The target is a GNAT-family acetyltransferase from Cytophagales.

Target sequence: MSFKTETLEPSNNHSETILSDITQFLFTHLGKYGDPANDIRKAINYALSTEQGKGGRVLAMRDEAKDNQLIGAVVLNETEMEDYMPENILVYIAVHEGYRGAGIGKKLVETALKMVNGSVALHVEHDNPAKRLYERLGFTNKYLEMRWQASN

Starting nanobody, numbered sequentially like the target: QVQLVESGGGLVQAGGSLRLSCTASGYSIKGFNVAWYRQAPGKERELVAAINDKGDTLYADSVKGRFTISRDNTKNTVSLQMDSLKPEDTAVYYCNALLVISPILEAKNFWGQGTQVTVSS

Here is the predicted structure of the unmutated complex.
Amino acid sequence: MSFKTETLEPSNNHSETILSDITQFLFTHLGKYGDPANDIRKAINYALSTEQGKGGRVLAMRDEAKDNQLIGAVVLNETEMEDYMPENILVYIAVHEGYRGAGIGKKLVETALKMVNGSVALHVEHDNPAKRLYERLGFTNKYLEMRWQASN
Amino acid sequence: QVQLVESGGGLVQAGGSLRLSCTASGYSIKGFNVAWYRQAPGKERELVAAINDKGDTLYADSVKGRFTISRDNTKNTVSLQMDSLKPEDTAVYYCNALLVISPILEAKNFWGQGTQVTVSS
Repeated sequence: MSFKTETLEPSNNHSETILSDITQFLFTHLGKYGDPANDIRKAINYALSTEQGKGGRVLAMRDEAKDNQLIGAVVLNETEMEDYMPENILVYIAVHEGYRGAGIGKKLVETALKMVNGSVALHVEHDNPAKRLYERLGFTNKYLEMRWQASN
Repeated sequence: QVQLVESGGGLVQAGGSLRLSCTASGYSIKGFNVAWYRQAPGKERELVAAINDKGDTLYADSVKGRFTISRDNTKNTVSLQMDSLKPEDTAVYYCNALLVISPILEAKNFWGQGTQVTVSS
């Protein structure tokens, strides 16, 4: 099987069809870890924005043997910070359910880390089995995230 | 194993309506992403509508405003209301249930047998 990773960079010229396909892929394959499709699209738009203070990368992994079927996606947002805050946030990552157990999740994370400059932070839910994979890849759980929810 | 049974397909004239139903047995669909796909003769299977376990929905552009997906976890059922049907909506419609254990490591995927929808002009 031949897998190819495409990196989308900030630009005003990305096809709406491609961005919708990635949004649909992430909506489908994130399951209970996902967000409404509009929120996923906001993160993609942030990553691909040419506006000052925004930016990032979107990775799409495809199976060339299956008509370039989308099999993995990552959204990374640049923070415009450094040192005291990580330079990048990995906001979304998913692998097609039919491609589990082939090490594709690990490969996709490794590719994302090589594609950006600086440190990468991410959030992983307590019950998400991928936490052990991130730890093996060198992520550390140094701080607890505490959220205060604004409500009406 | 989860078994998915589609119903509600049939023949309808253009402009008409149908309501598809997907009922699961053997396991609760709570926690699953459930979707309707369709496949016309000679074409690839395509996503029509999806609903996640939180109730968020996603629609293909070709059906937005005409189709409505909904779920009832107490009846273990997902429905697709199809209004303003067009001949190009003619296809076999499949129910799919996806349980994502990890977005990058593990998921479980189940398909129904399909139900035919035919829209005559």

All structures and binding changes described here are computational predictions rather than experimental observations.

## Mutant 1

Given N52P and I104R, the model expects greatly diminished binding. In the starting design, the first incumbent, N52 in CDR2 rests against target F27, while I104 in CDR3 sits among target I93, A94, V95, A130 and Y134. The mutant cannot be placed reliably. Arginine plausibly suits that hydrophobic pocket poorly, though proline could also distort CDR2.

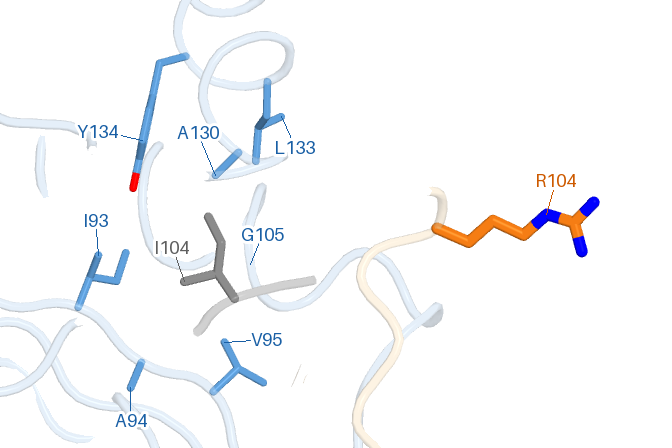
I104R overlaid on the earlier pose near target I93, V95 and Y134, with the old side chain gray, the new one orange and target residues blue. Each close-up shows one of several predicted models, with close polar atoms joined by dashes; the description keeps to bonds found in a majority of the models.

## Mutant 2

L58R merits attention because it severely impairs predicted binding. The incumbent's CDR2 leucine lies against target Q24 and F27, and with arginine no dependable pose emerges. A long, charged side chain is probably a poor replacement for compact hydrophobic contact here.

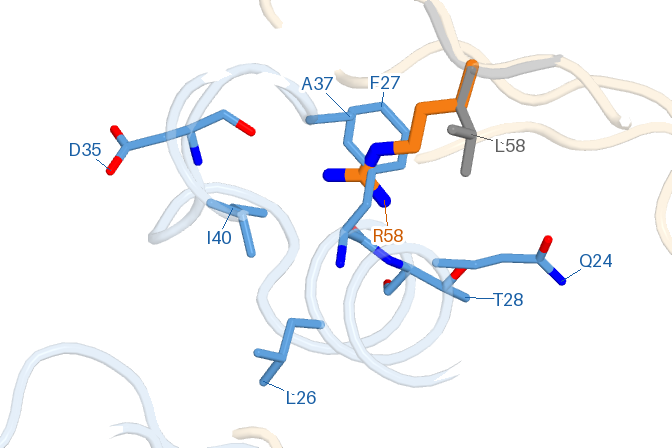
L58R overlaid on the earlier pose near target Q24 and F27.

## Mutant 3

With L58V and L98F, predicted binding is badly compromised. L58 meets target Q24 and F27, and L98 in CDR3 meets target T28 and E97. Valine may reach too little and phenylalanine may crowd its neighbours, but the uncertain pose supports neither explanation over the other.

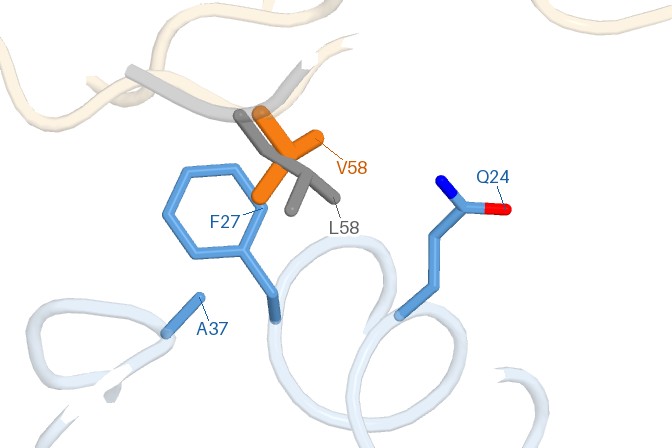
L58V beside target Q24, F27 and A37.

## Mutant 4

The effect of D56T, L105F and A107R is to weaken modelled binding sharply. In the incumbent, D56 contacts target F27 and P36, L105 contacts target P129 and A130, and A107 grazes target E97 and R100. Added CDR3 bulk, or positive charge near R100, could be responsible, although no trustworthy pose is available.

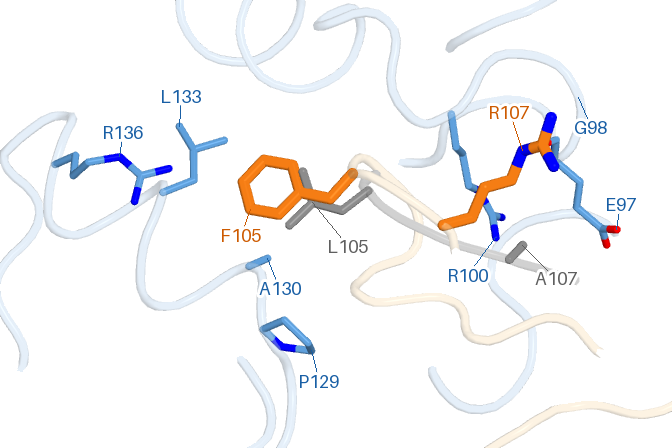
L105F and A107R near target R100, P129 and A130.

## Mutant 5

Together, D53M, P103L and E106M push predicted binding far downward. D53 lies against target K32, and E106 only brushes target R100. P103 nestles against target L30, Y33 and A94, with a backbone hydrogen bond to target V95. The mutant's placement is uncertain; losing proline's constraint on CDR3 is one possible cause.

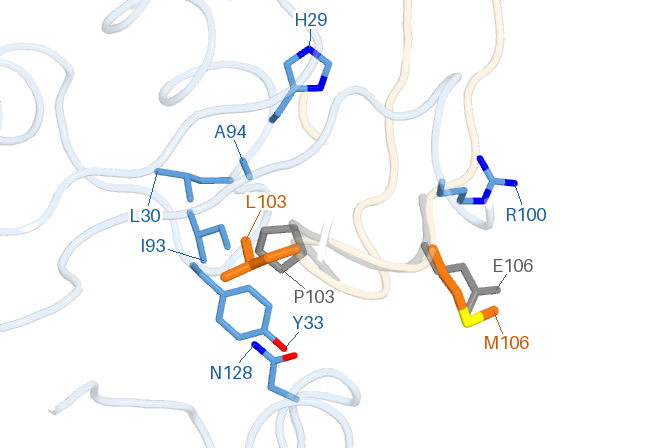
P103L and E106M near target L30, Y33 and R100.

## Mutant 6

Given D53S and N109S, the model expects improved binding. Serine 53 in CDR2 retreats to marginal contact with target K32. Serine 109 in CDR3 still touches target E97 but lacks the asparagine's hydrogen bond. These reduced contacts do not explain the gain, and neither edit can be credited alone. Both enter the incumbent.

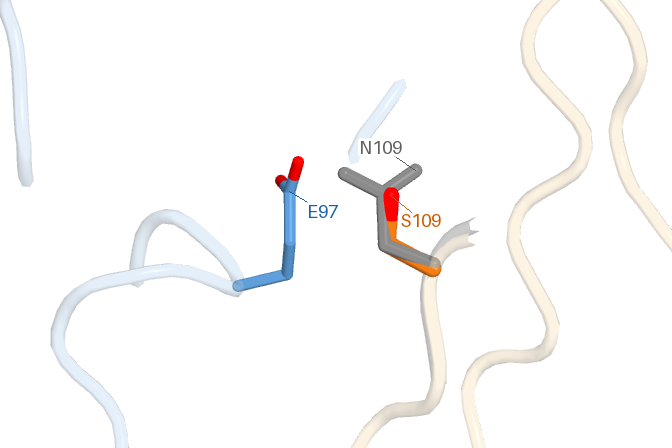
N109S beside target E97.

## Mutant 7

S53R and V100T are instructive because they greatly impair predicted binding. S53 scarcely reaches target K32, whereas V100 in CDR3 lies against target L30 and G31. No reliable pose results. Arginine might repel the lysine, and threonine introduces a hydroxyl into a hydrophobic contact.

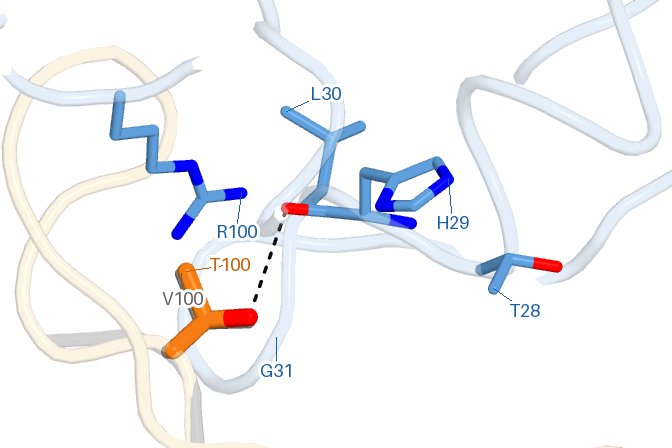
V100T near target L30 and G31.

## Mutant 8

With N33L, binding would probably be improved. The CDR1 asparagine hydrogen-bonds to the backbone of target F27 and T28 and touches target G31. Leucine gives up those bonds but fits against all three residues, suggesting that close nonpolar contact is worth more here. The edit is carried forward.

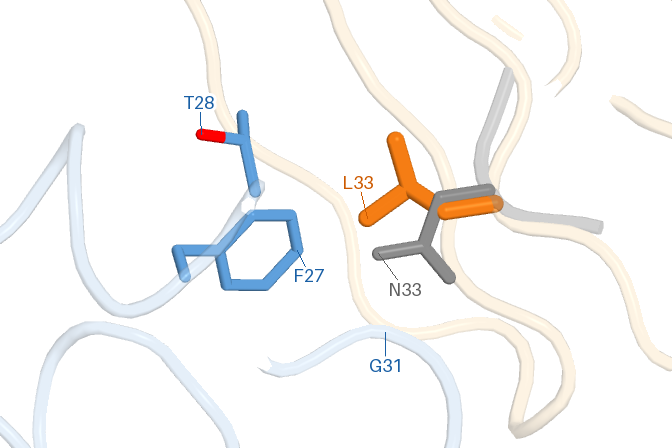
N33L beside target F27, T28 and G31.

## Mutant 9

The effect of L33F is to weaken predicted binding. Phenylalanine retains target F27 and T28 but loses target G31, and binder A50 loses its contact with F27. The ring appears too bulky for a site that accommodates leucine, so the incumbent stands.

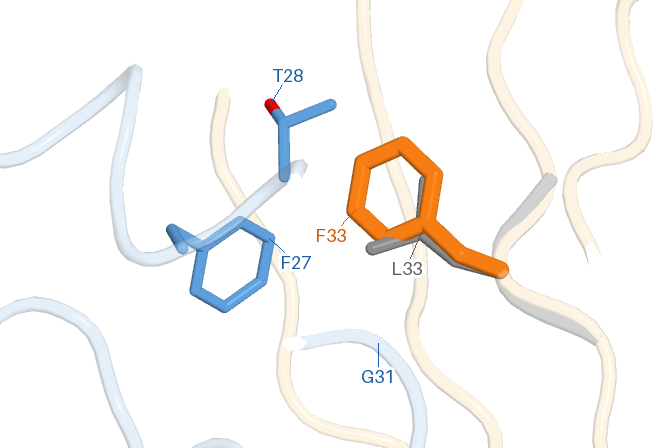
L33F beside target F27, T28 and G31.

## Mutant 10

Collectively, D56N, V100I and E106R push modelled binding steeply downward. N56 keeps target F27 and P36, and R106 keeps a backbone hydrogen bond to target R100. I100 retains target L30 and G31 but exchanges Y33 for H29. Binder A107 gains target E97, while binder L33 and I101 lose target G31 and P129, respectively. The larger isoleucine may shift the loop, and the charge reversal near R100 may add repulsion.

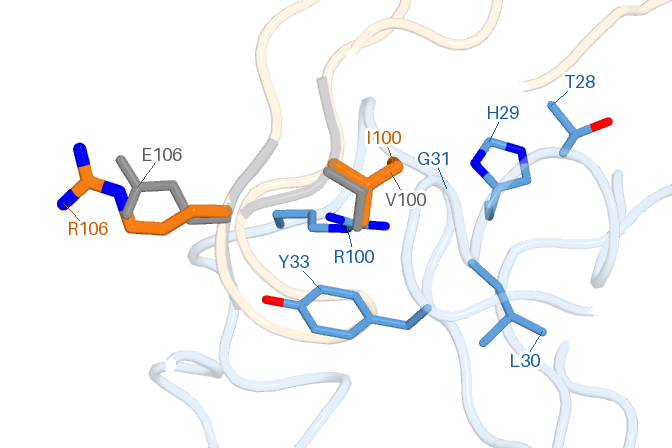
V100I and E106R near target H29, L30, Y33 and R100.

## Mutant 11

Given D56E, L105M and S109Y, the model expects much diminished binding. E56 and M105 preserve their predecessors' contacts, and Y109 lies against target E97, which serine now only grazes. Binder L33 loses target G31, but the contacts offer little explanation for so large a decline.

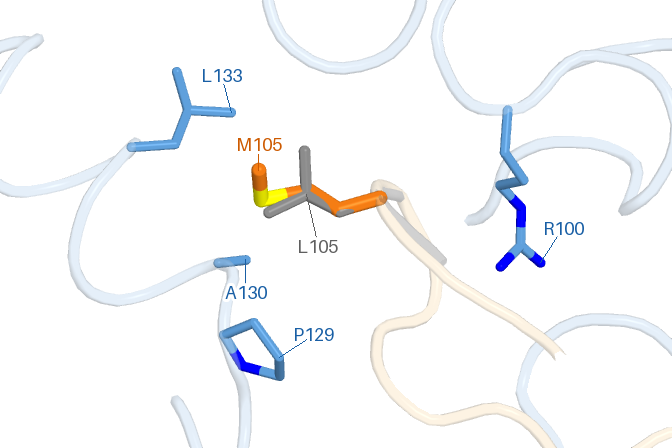
L105M near target P129 and A130.

## Mutant 12

A50V and L58F deserve notice because they impair predicted binding. In CDR2, V50 still meets target F27, and F58 adds target T23 and A37 to Q24 and F27. Binder L33, however, loses F27. Enlarging two of that ring's neighbours may displace a third, so broader contact need not mean a better fit.

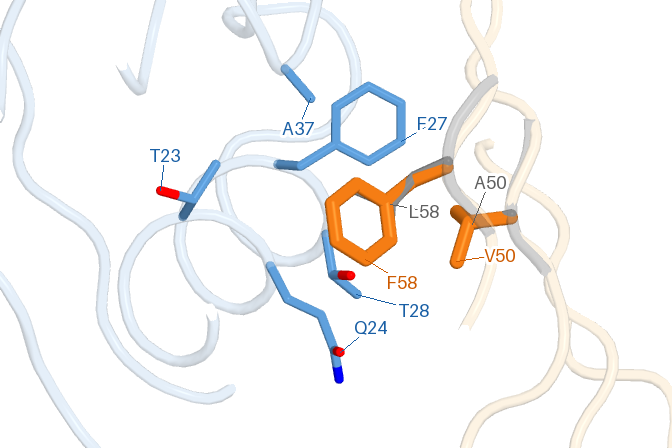
L58F and A50V around target Q24, F27 and A37.

## Mutant 13

With P103R, binding would probably be severely compromised. Arginine keeps target L30 and Y33 and the backbone hydrogen bond to target R100, and forms a salt bridge with target E125. It loses target A94 and the backbone hydrogen bond to target V95. The salt bridge apparently cannot compensate for the loop geometry that proline provides, a reading consistent with the mutant containing P103L.

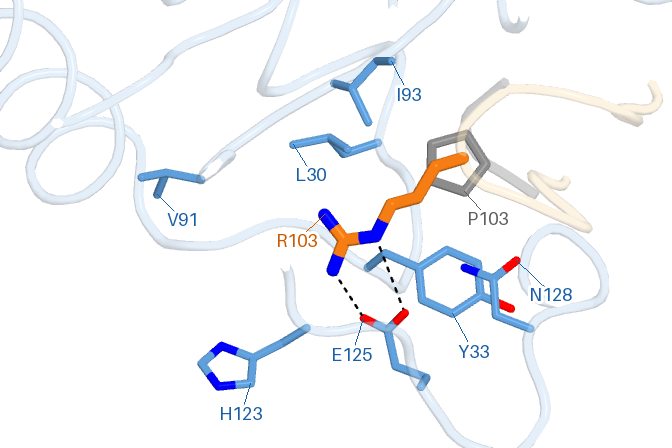
P103R near target L30, Y33 and E125.

## Mutant 14

The effect of G31N, L105D and A107S is to strengthen predicted binding. In CDR1, N31 remains at the fringe of target K32. D105 trades contact with target P129 and A130 for a backbone hydrogen bond to target G101, and S107 adds a hydrogen bond to its contact with target R100. Binder S102 loses hydrogen bonds to target R100 and N128, and P103 loses target A94. The new polar contacts may outweigh these losses, although no edit is isolated. All three join the incumbent.

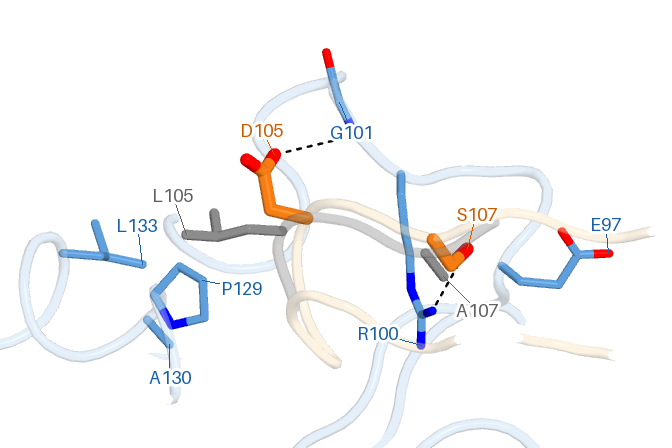
L105D and A107S near target R100, G101 and P129.

## Mutant 15

In combination, S53D, D56M and E106Y push predicted binding downward. D53 regains contact with target K32, M56 adds target D35 to F27 and P36, and Y106, like glutamate, hardly reaches target R100. Binder N52 loses F27, and binder K54 moves its hydrogen bond from the backbone of target G34 to that of K32. This rearrangement of CDR2 may account for the decline.

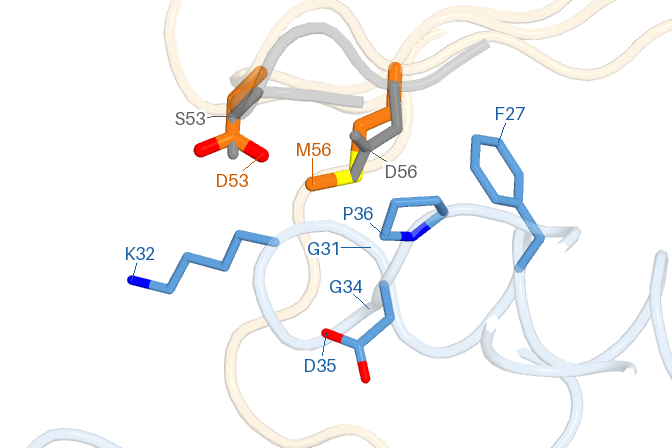
D56M and S53D near target F27, K32, D35 and P36.

## What the target asks of a binder

The best design is mutant 14, carrying G31N, N33L, D53S, L105D, A107S and N109S. It is predicted to bind far better than the starting nanobody, with a confidently modelled interface.

Final sequence: QVQLVESGGGLVQAGGSLRLSCTASGYSIKNFLVAWYRQAPGKERELVAAINSKGDTLYADSVKGRFTISRDNTKNTVSLQMDSLKPEDTAVYYCNALLVISPIDESKSFWGQGTQVTVSS

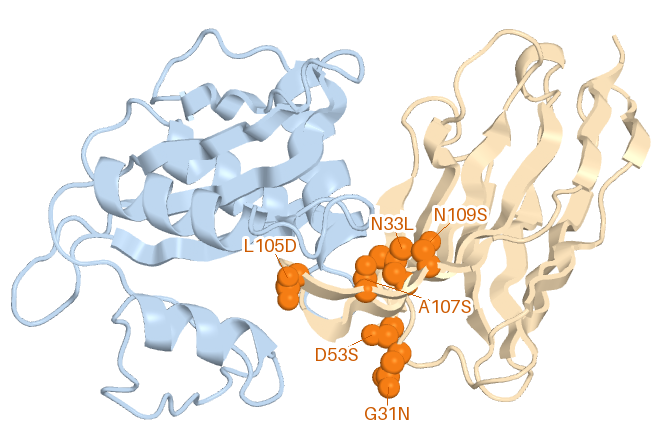
The final complex, with the target pale blue, the binder pale orange and side chains differing from the start as orange spheres.

The predictions favor closely fitted, moderately sized side chains around the target helix bearing Q24 and F27. Leucine is preferred at binder positions 33 and 58, supported by L47, A50, N52 and D56, while binder K54 hydrogen-bonds to the backbone of target G34.

In CDR3, they favor valine at 100 and proline at 103 against target L30 and Y33, with binder I101 and P103 making backbone hydrogen bonds to the target. Hydrophobic I104 occupies the pocket lined by target I93, V95, A130 and L133. Near target R100 and G101, small polar residues at binder 105 and 107 appear suitable, as does serine at 53 and 109, though these gains come only from combined edits.

The predictions most clearly disfavor arginine at binder 58 or 103 and phenylalanine at 33. Every mutant replacing D56 or V100 also fares worse, always with other edits present. Added bulk or a new salt bridge is best avoided where it disturbs the existing fit or backbone hydrogen bonds.